A nanobody against a MoaD family protein

The starting design was a nanobody set against a largely helical face of a MoaD family protein from Eubacteriales, with each of its CDR loops touching the target. Structures and outcomes here were all computed, so every statement about binding is a prediction from a modelled interface.

Target sequence: MIEIRLKTILGIVNLVGGLKEQKVYIEQDARVFDLLEILVLKYGHEFKQKIFDDSMEINRGIAMFINGRNIYALDGLKTKLCLGDEFLIFPPVGGG

Starting nanobody: EVQLVESGGGLVQAGGSLRLSCVASGITFLSWKMAWYRQPPGNERDWVATIDYDDTEYADSVKGRFTVSRDNAKNTLYLQMNSLEPEDTATYYCWDKLRKIWGQGTLVTVSS

Predicted complex (target, then binder):
């Protein structure tokens, strides 16, 4: 098991128990989509619907970062997580 | 309670085809890493195929004949079995890696 720091902001905070920061423990060699699966198991349907559509694709405008780098500058959902990584999820900061 | 339920098994003649389904109930999503296993009569469970996100792998004995796929909107895993042989006779099980649960199995019998 490795420890990841999960950070969330705005409307996502209430979907993860009101915690802006929390520790999450995942298996060695876990990837971003593995972490998201565990979070859906832990926080349920409302979290799932915020992050994923019905086909389990990431909803438009959701942004995810590992140590400040957008995951799509890495390997996207297949990006591996390492011990002590900071994982940030937030809704888009839209022009509105 | 989370359960996996396989269906689509039956009796088929050699050279035939079957499509197995594995439906997850009690959950809102199918795990990204799923697999099919089979247990021939009197033998242990053998790995058949794995789907991991969008990657698939197959046992050599079924490669080219079997195809694993998923429909996330229906929470269903599929195994398309073509060119069936008597040696494919087994109870087929789906496996959920995340939840570490097995389905109840569906029997496939391939006759000569």
């Amino acid at each position: 098991m490795i420890e990841i720091r999960l950070k969330t902001i705005l409307g996502i905070v209430n979907l993860v128990g009101g915690l802006k920061e929390q520790k999450v423990y995942i298996e060695q060699d876990a990837r971003v989509f593995d972490l998201l699966e565990i979070l859906v198991l832990k926080y349920g349907h409302e979290f799932k619907q915020k992050i994923f559509d019905d086909s389990m694709e990431i909803n438009r405008g959701i942004a995810m970062f590992i140590n400040g780098r957008n995951i799509y500058a890495l390997d996207g959902l297949k990006t591996k997580l390492c011990l002590g990584d900071e994982f940030l999820i937030f809704p888009p900061v839209g022009g509105g | 309670e989370v359960q996996l339920v396989e269906s689509g098994g039956g009796l088929v003649q050699a050279g035939g085809s079957l499509r197995l389904s594995c439906v997850a109930s009690g959950i809102t999503f199918l795990s990204w890493k799923m697999a099919w296993y089979r247990q021939p009569p009197g033998n242990e469970r053998d790995w058949v195929a794995t789907i991991d996100y969008d990657d698939t792998e197959y046992a050599d004995s079924v490669k080219g004949r079997f195809t694993v796929s998923r429909d996330n909107a229906k929470n269903t895993l599929y195994l398309q079995m073509n060119s069936l042989e008597p040696e494919d006779t087994a109870t087929y099980y789906c496996w959920d890696k995340l939840r570490k649960i097995w389905g109840q199995g569906t029997l496939v019998t391939v006759s000569s």

Numbering runs sequentially along each chain, not by an antibody scheme. In CDR1, Phe29 lay on the target's Glu37, Val40 and Met56, and the backbone of Thr28 hydrogen-bonded to target Lys48. Trp32 covered target Phe33, Glu37 and Met56, its backbone hydrogen-bonding to Glu37. In CDR2, Tyr53 rested against target Phe33, Leu77 and Lys78, while Asp52 formed a salt bridge with target Arg31, as did Asp54 and Asp55 with Lys78. Leu98 of CDR3 met target Glu37 and Leu41, and framework Asn72 reached target Ser55 and Met56. This design served as the template, meaning the best so far, against which a variant was judged.

The first variant, with lysine in place of Leu30 in CDR1, was predicted to underperform the template. The leucine had made no steady contact with the target, and the lysine only grazed target Glu37. A charge near that glutamate apparently bought nothing, and the contacts did not explain the loss.

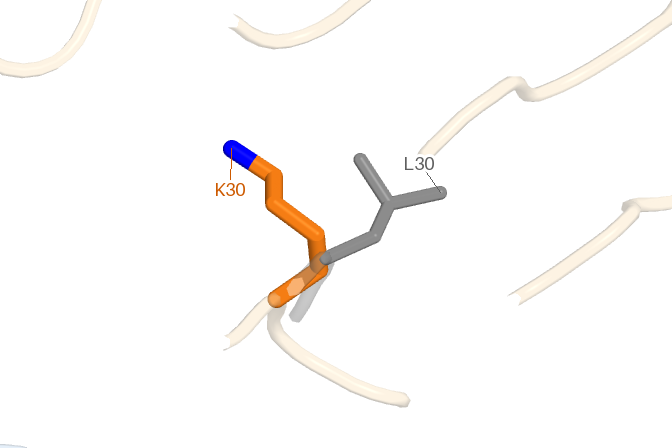
Lysine in place of Leu30, with no target residue near enough to draw; close-ups show the old side chain gray, the new one orange and target residues blue. In every panel, a dashed line is a polar contact in that particular model; a bond that most other predictions lack is treated as absent in the text.

The model suggested that threonine in place of Lys97 in CDR3 left affinity about where it was. The lysine had just brushed target Glu27, and the threonine made no lasting contact. So marginal an approach between opposite charges was probably worth little.

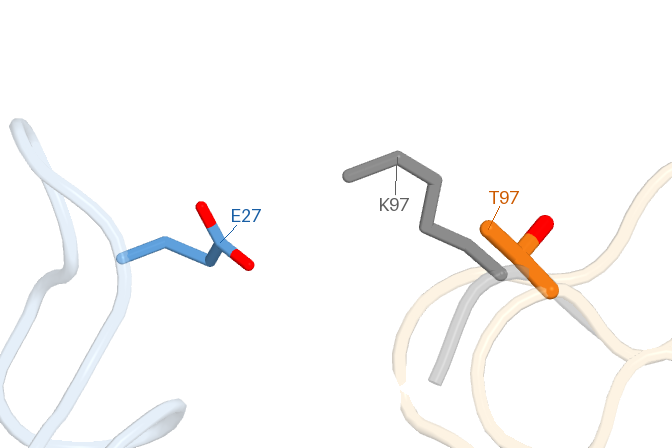
Threonine in place of Lys97, with target Glu27.

With methionine in place of Tyr53 in CDR2, predicted binding was diminished. Methionine still met target Phe33 and Lys78 but no longer reached Leu77. A thin, flexible chain presumably covered this patch less well than a broad ring.

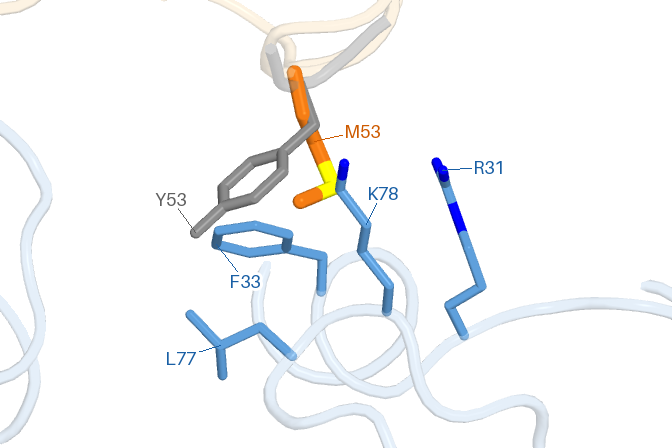
Methionine in place of Tyr53, with target Arg31, Phe33, Leu77 and Lys78.

For asparagine in place of Leu30, the computed result was that binding deteriorated. Neither residue held a steady contact, although the binder's Trp32 picked up target Phe52. Both polar replacements here had now fared worse, hinting that the leucine's hydrophobic character mattered in a way these contacts did not reveal.

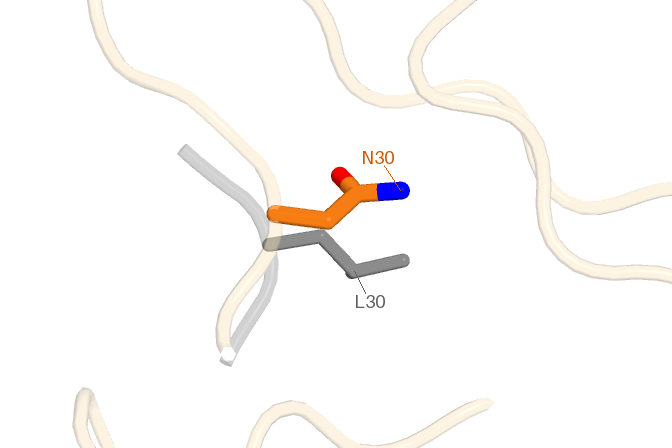
Asparagine in place of Leu30, with no target residue near enough to draw.

Arginine in place of Phe29 in CDR1 gave a large loss in predicted affinity. The phenylalanine had rested on target Glu37, Val40 and Met56, whereas the variant could not be placed on the target with confidence. A charged group was probably ill suited to the valine and methionine, even with a glutamate nearby.

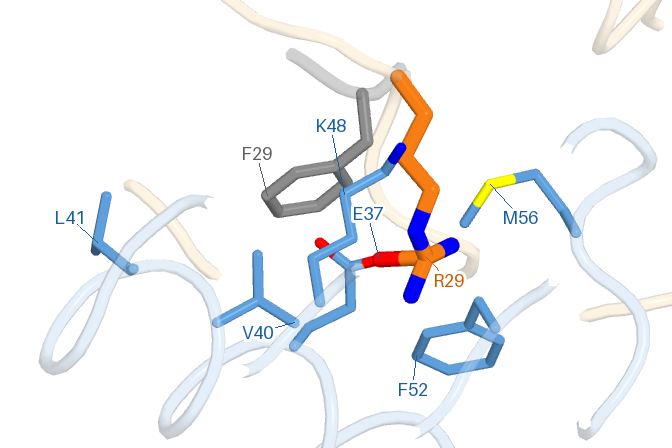
Arginine in place of Phe29, with target Glu37, Val40, Leu41, Lys48, Phe52 and Met56.

When proline was put in place of Tyr53, binding was expected to weaken sharply. No reliable binding arrangement emerged. The edit removed the ring that had spanned target Phe33, Leu77 and Lys78, and proline's constrained backbone may also have distorted CDR2.

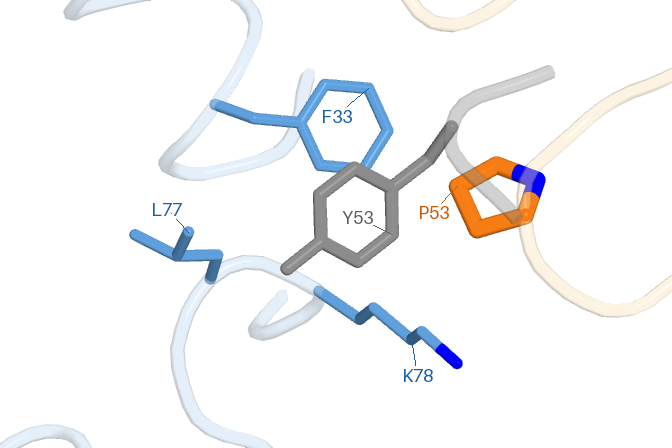
Proline in place of Tyr53, with target Phe33, Leu77 and Lys78.

The variant with alanine in place of Leu98 in CDR3 roughly matched the template in predicted binding. Alanine kept the contact with target Glu37 and gave up Leu41. Meanwhile the binder's Trp32 gained a hydrogen bond to the backbone of target Phe33 and packed against target Phe52, which may have offset the loss.

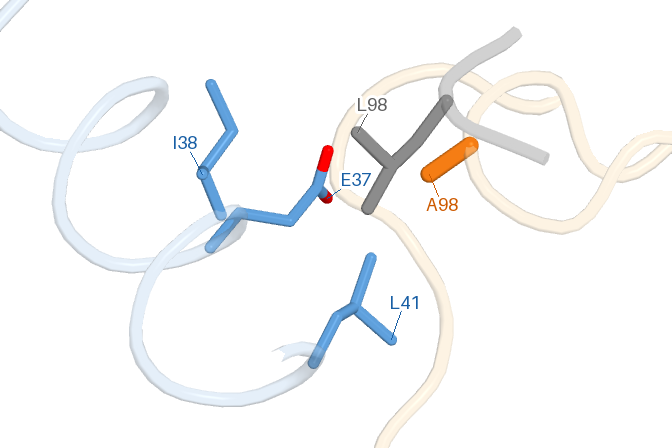
Alanine in place of Leu98, with target Glu37, Ile38 and Leu41.

According to the model, glutamine in place of Asp54 in CDR2 left affinity essentially unchanged. The salt bridge to target Lys78 dwindled to a glancing touch. Elsewhere, Trp32 gained target Phe52 and Leu98 lost target Leu41. The bridge seemed dispensable, perhaps because the binder's Asp55 still paired with the same lysine.

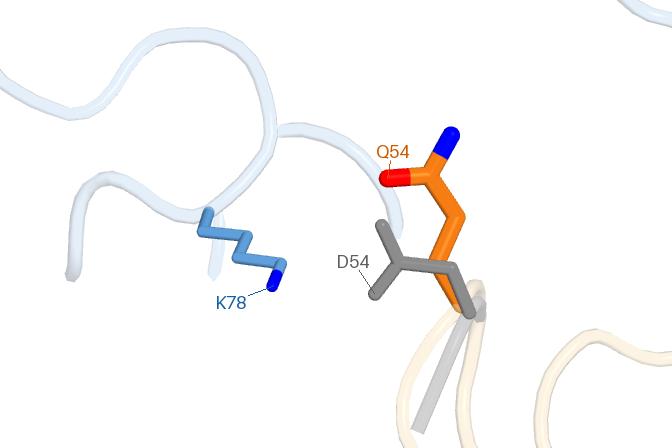
Glutamine in place of Asp54, with target Lys78.

In the presence of arginine in place of Ser31 in CDR1, modelled binding appeared weaker. Like the serine, the arginine only skimmed target Glu37, forming no salt bridge. The neighbouring Trp32 lost its contact with target Met56, so the bulkier residue may have unsettled the loop without adding anything itself.

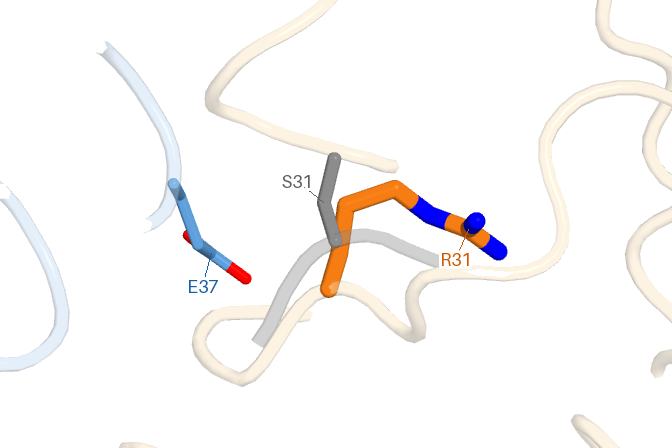
Arginine in place of the binder's Ser31, with target Glu37.

For methionine in place of Trp32 in CDR1, the prediction was that binding held steady. Methionine let go of target Met56 but preserved the packing on target Phe33 and Glu37, along with the backbone hydrogen bond to Glu37. The full indole ring was apparently not required.

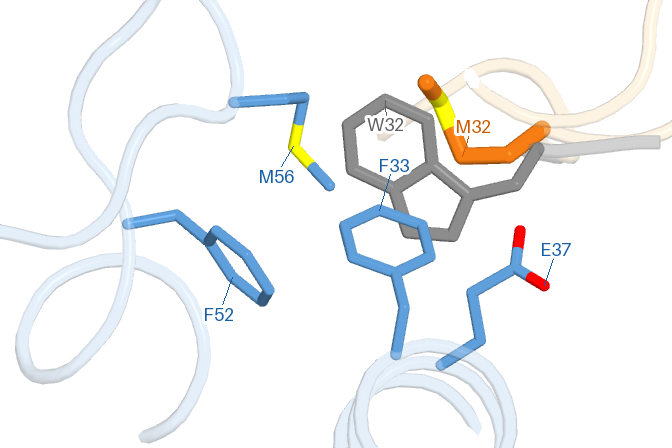
Methionine in place of Trp32, with target Phe33, Glu37, Phe52 and Met56.

Glycine in place of Leu98 came out about level in predicted affinity. It lost target Leu41 and scarcely reached Glu37, while Trp32 made the same new contacts as in the alanine variant. Either the leucine had contributed little, or that adjustment again made up for its absence.

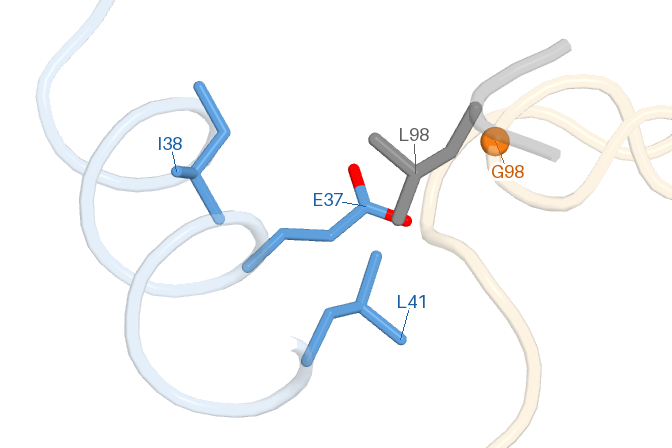
Glycine in place of Leu98, with target Glu37, Ile38 and Leu41.

With isoleucine in place of Asp52 in CDR2, binding was expected to strengthen. The salt bridge to target Arg31 gave way to packing against target Phe33. The binder's Trp32 also gained target Phe52, and its Lys33 formed a salt bridge with target Asp34. Covering an aromatic ring plausibly repaid more than the old ion pair, since charges are costly to strip of water, though the changes nearby may have shared the credit. This variant became the template.

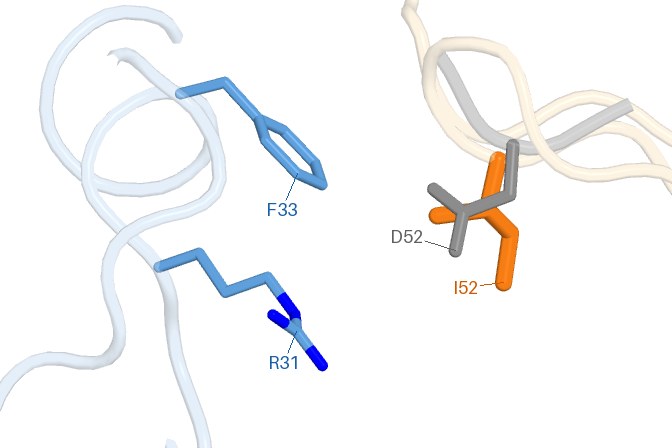
Isoleucine in place of Asp52, with target Arg31 and Phe33.

Tryptophan in place of Phe29 was predicted to perform about as well as the new template. It kept target Val40 and Met56, extended to Leu41 and Lys48, and hydrogen-bonded to Glu37 where phenylalanine had packed against it. The binder's Thr28, however, lost a contact with target His45. The site seemed to accept a larger aromatic without rewarding it.

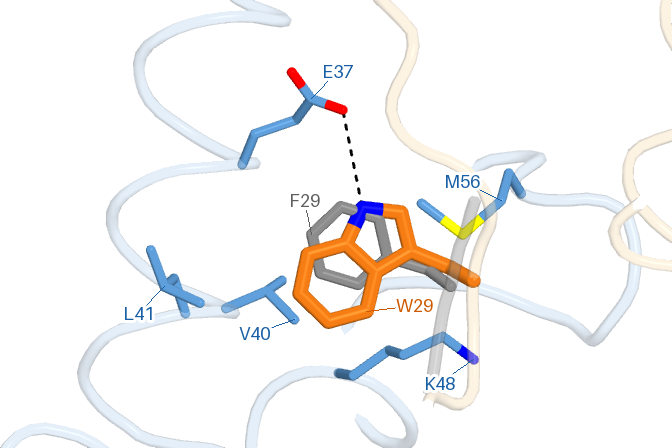
Tryptophan in place of Phe29, with target Glu37, Val40, Leu41, Lys48 and Met56.

The model suggested that phenylalanine in place of Thr28 in CDR1 made little difference to affinity. Threonine had lain against target His45, with its backbone hydrogen-bonded to Lys48. Phenylalanine lay on Gly44 and His45 without that bond, and the binder's Phe29 gained target Leu41. Extra packing and a lost hydrogen bond may have cancelled out.

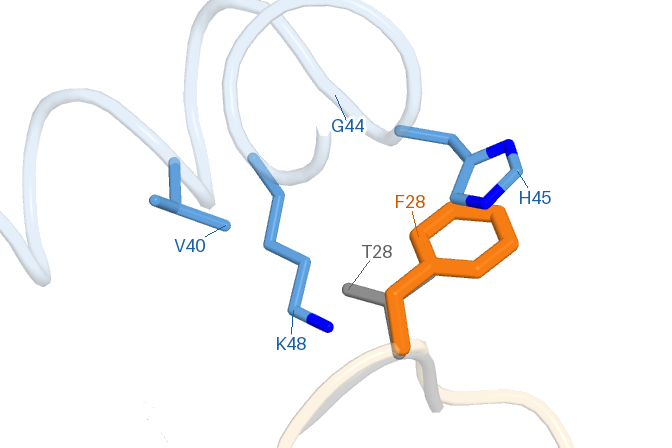
Phenylalanine in place of Thr28, with target Val40, Gly44, His45 and Lys48.

With phenylalanine in place of Leu98, predicted binding was enhanced. The ring retained target Glu37 and Leu41 and added Ile38, and the binder's Arg99 formed a salt bridge with Glu37. Trimming the leucine had cost little, so the ring probably covered hydrophobic helix surface that the leucine had left underused. The edit joined Ile52 in the template.

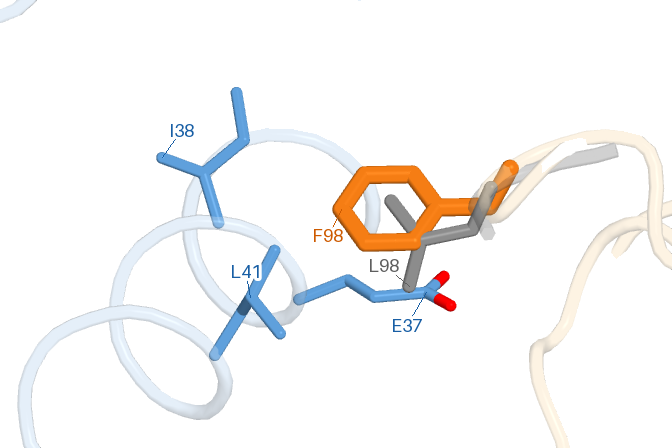
Phenylalanine in place of Leu98, with target Glu37, Ile38 and Leu41.

For valine in place of Phe29, the computed outcome was poorer binding. Valine held on to target Met56 but fell short of Glu37 and Val40. The binder also lost the contacts of Thr28 with target His45 and of Asn72 with target Ser55, and a hydrogen bond from Ser31 to target Glu37. Taken with the arginine and tryptophan variants, this suggested that the position needed aromatic bulk in this arrangement of the loop.

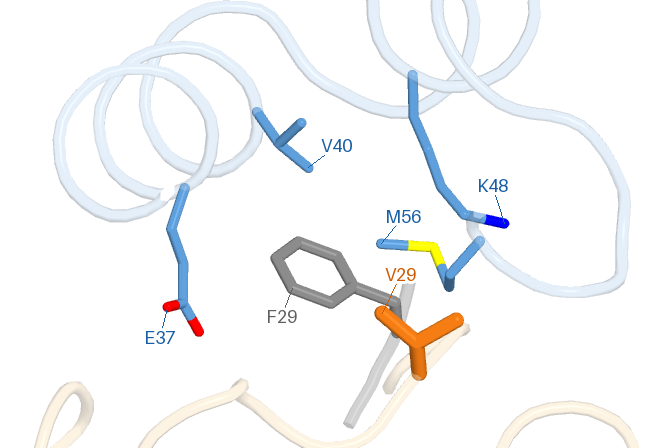
Valine in place of Phe29, with target Glu37, Val40, Lys48 and Met56.

Tryptophan in place of Phe98 brought a loss in predicted affinity. It touched the same target residues, Glu37, Ile38 and Leu41, but the salt bridge from the binder's Arg99 to Glu37 disappeared. The larger ring reached nothing new and may have crowded its neighbour.

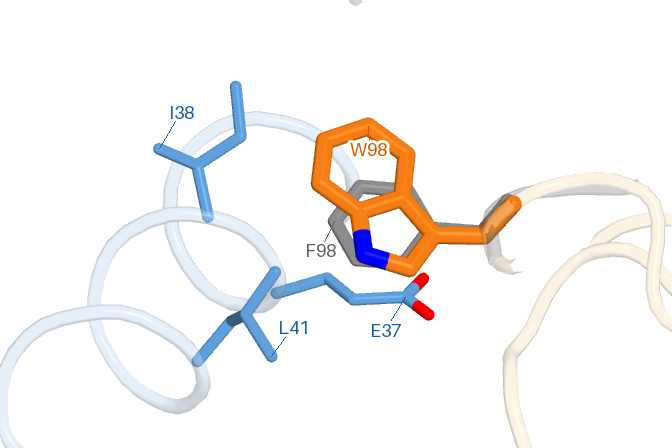
Tryptophan in place of Phe98, with target Glu37, Ile38 and Leu41.

When tyrosine was put in place of Arg99 in CDR3, binding was expected to tighten. The salt bridge to target Glu37 was lost, and the tyrosine only brushed Leu41. The larger change was in CDR1, where Ile27 settled against target His45 and made backbone hydrogen bonds to His45 and Lys48, while Phe29 left target Glu37, Val40 and Met56. The gain probably came from this reseating more than from the tyrosine's own contact, and it showed that the arginine's bridge was not essential. The edit was carried into the template.

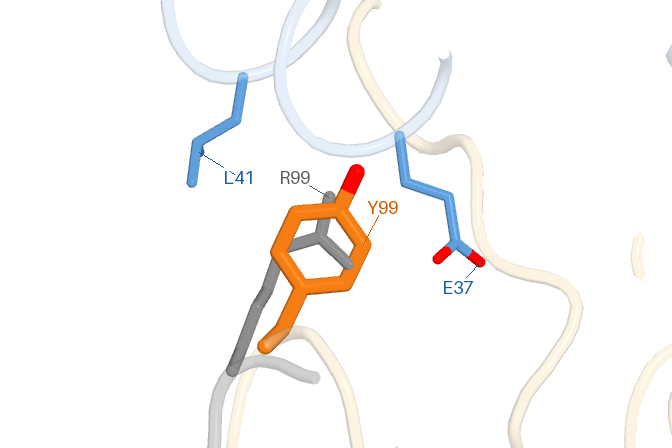
Tyrosine in place of Arg99, with target Glu37 and Leu41.

The variant with leucine in place of Ile52 was predicted to fall far below the template. Leucine made no steady contact where isoleucine had packed on target Phe33. CDR1 also slipped back toward its earlier seat: Ile27 lost target His45 and Lys48, Thr28 regained its backbone bond to Lys48, and Phe29 returned to Glu37 and Val40. Since the two side chains are isomers, shape was the likely cause, with isoleucine's branch near the backbone better placed to meet the ring.

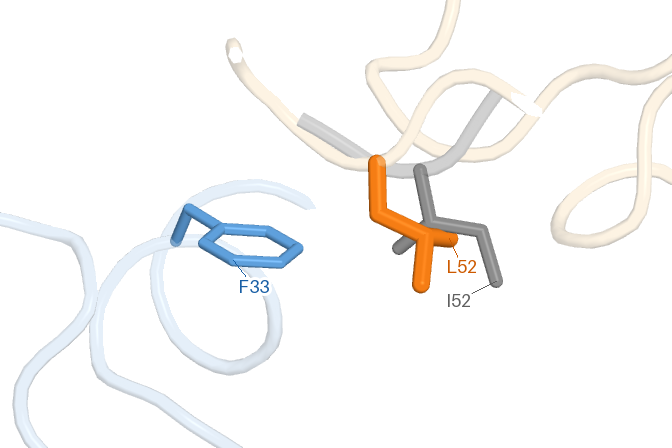
Leucine in place of Ile52, with target Phe33.

The best design overall therefore carried isoleucine in place of Asp52, phenylalanine in place of Leu98 and tyrosine in place of Arg99. It was predicted to bind far better than the starting design, with a confidently modelled interface. In its reseated CDR1, Phe29 hydrogen-bonded through its backbone to target Lys48, and Leu30 lay on target Val40, Phe52 and Met56. That role may bear on the earlier failure of polar residues at position 30, although they were tested before the shift.

Final nanobody: EVQLVESGGGLVQAGGSLRLSCVASGITFLSWKMAWYRQPPGNERDWVATIIYDDTEYADSVKGRFTVSRDNAKNTLYLQMNSLEPEDTATYYCWDKFYKIWGQGTLVTVSS

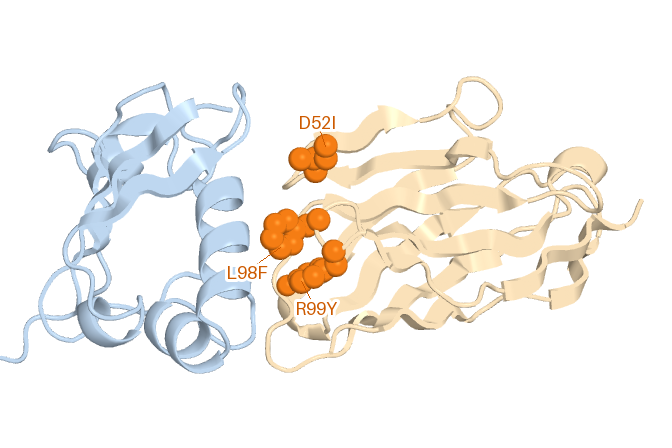
The final complex, with the target pale blue, the binder pale orange and the side chains that differ from the start as orange spheres.

For this target, the predictions favored well-fitted hydrophobic cover of the helical face and its adjoining loops. Around target Phe33, they favored isoleucine at binder position 52, tyrosine at 53, and tryptophan or methionine at 32. Over target Glu37, Ile38 and Leu41, phenylalanine did best at 98, and tyrosine beside it at 99 seemed to help indirectly. CDR1 did best with an aromatic at 29 and leucine at 30, covering target Val40 and Met56 while the loop's backbone bonded to His45 and Lys48.

Salt bridges were more negotiable. The final design paired its Lys33 with target Asp34 and Glu37, and its Asp54 and Asp55 with target Lys78, but bridges from binder positions 52, 54 and 99 could each be given up without a predicted penalty. The predictions argued against positive charge at 29, 30 or 31, asparagine at 30, a small side chain at 29, methionine or proline at 53, and tryptophan at 98. Above all, they did not treat hydrophobic residues as interchangeable: at position 52, even leucine was a poor substitute for isoleucine.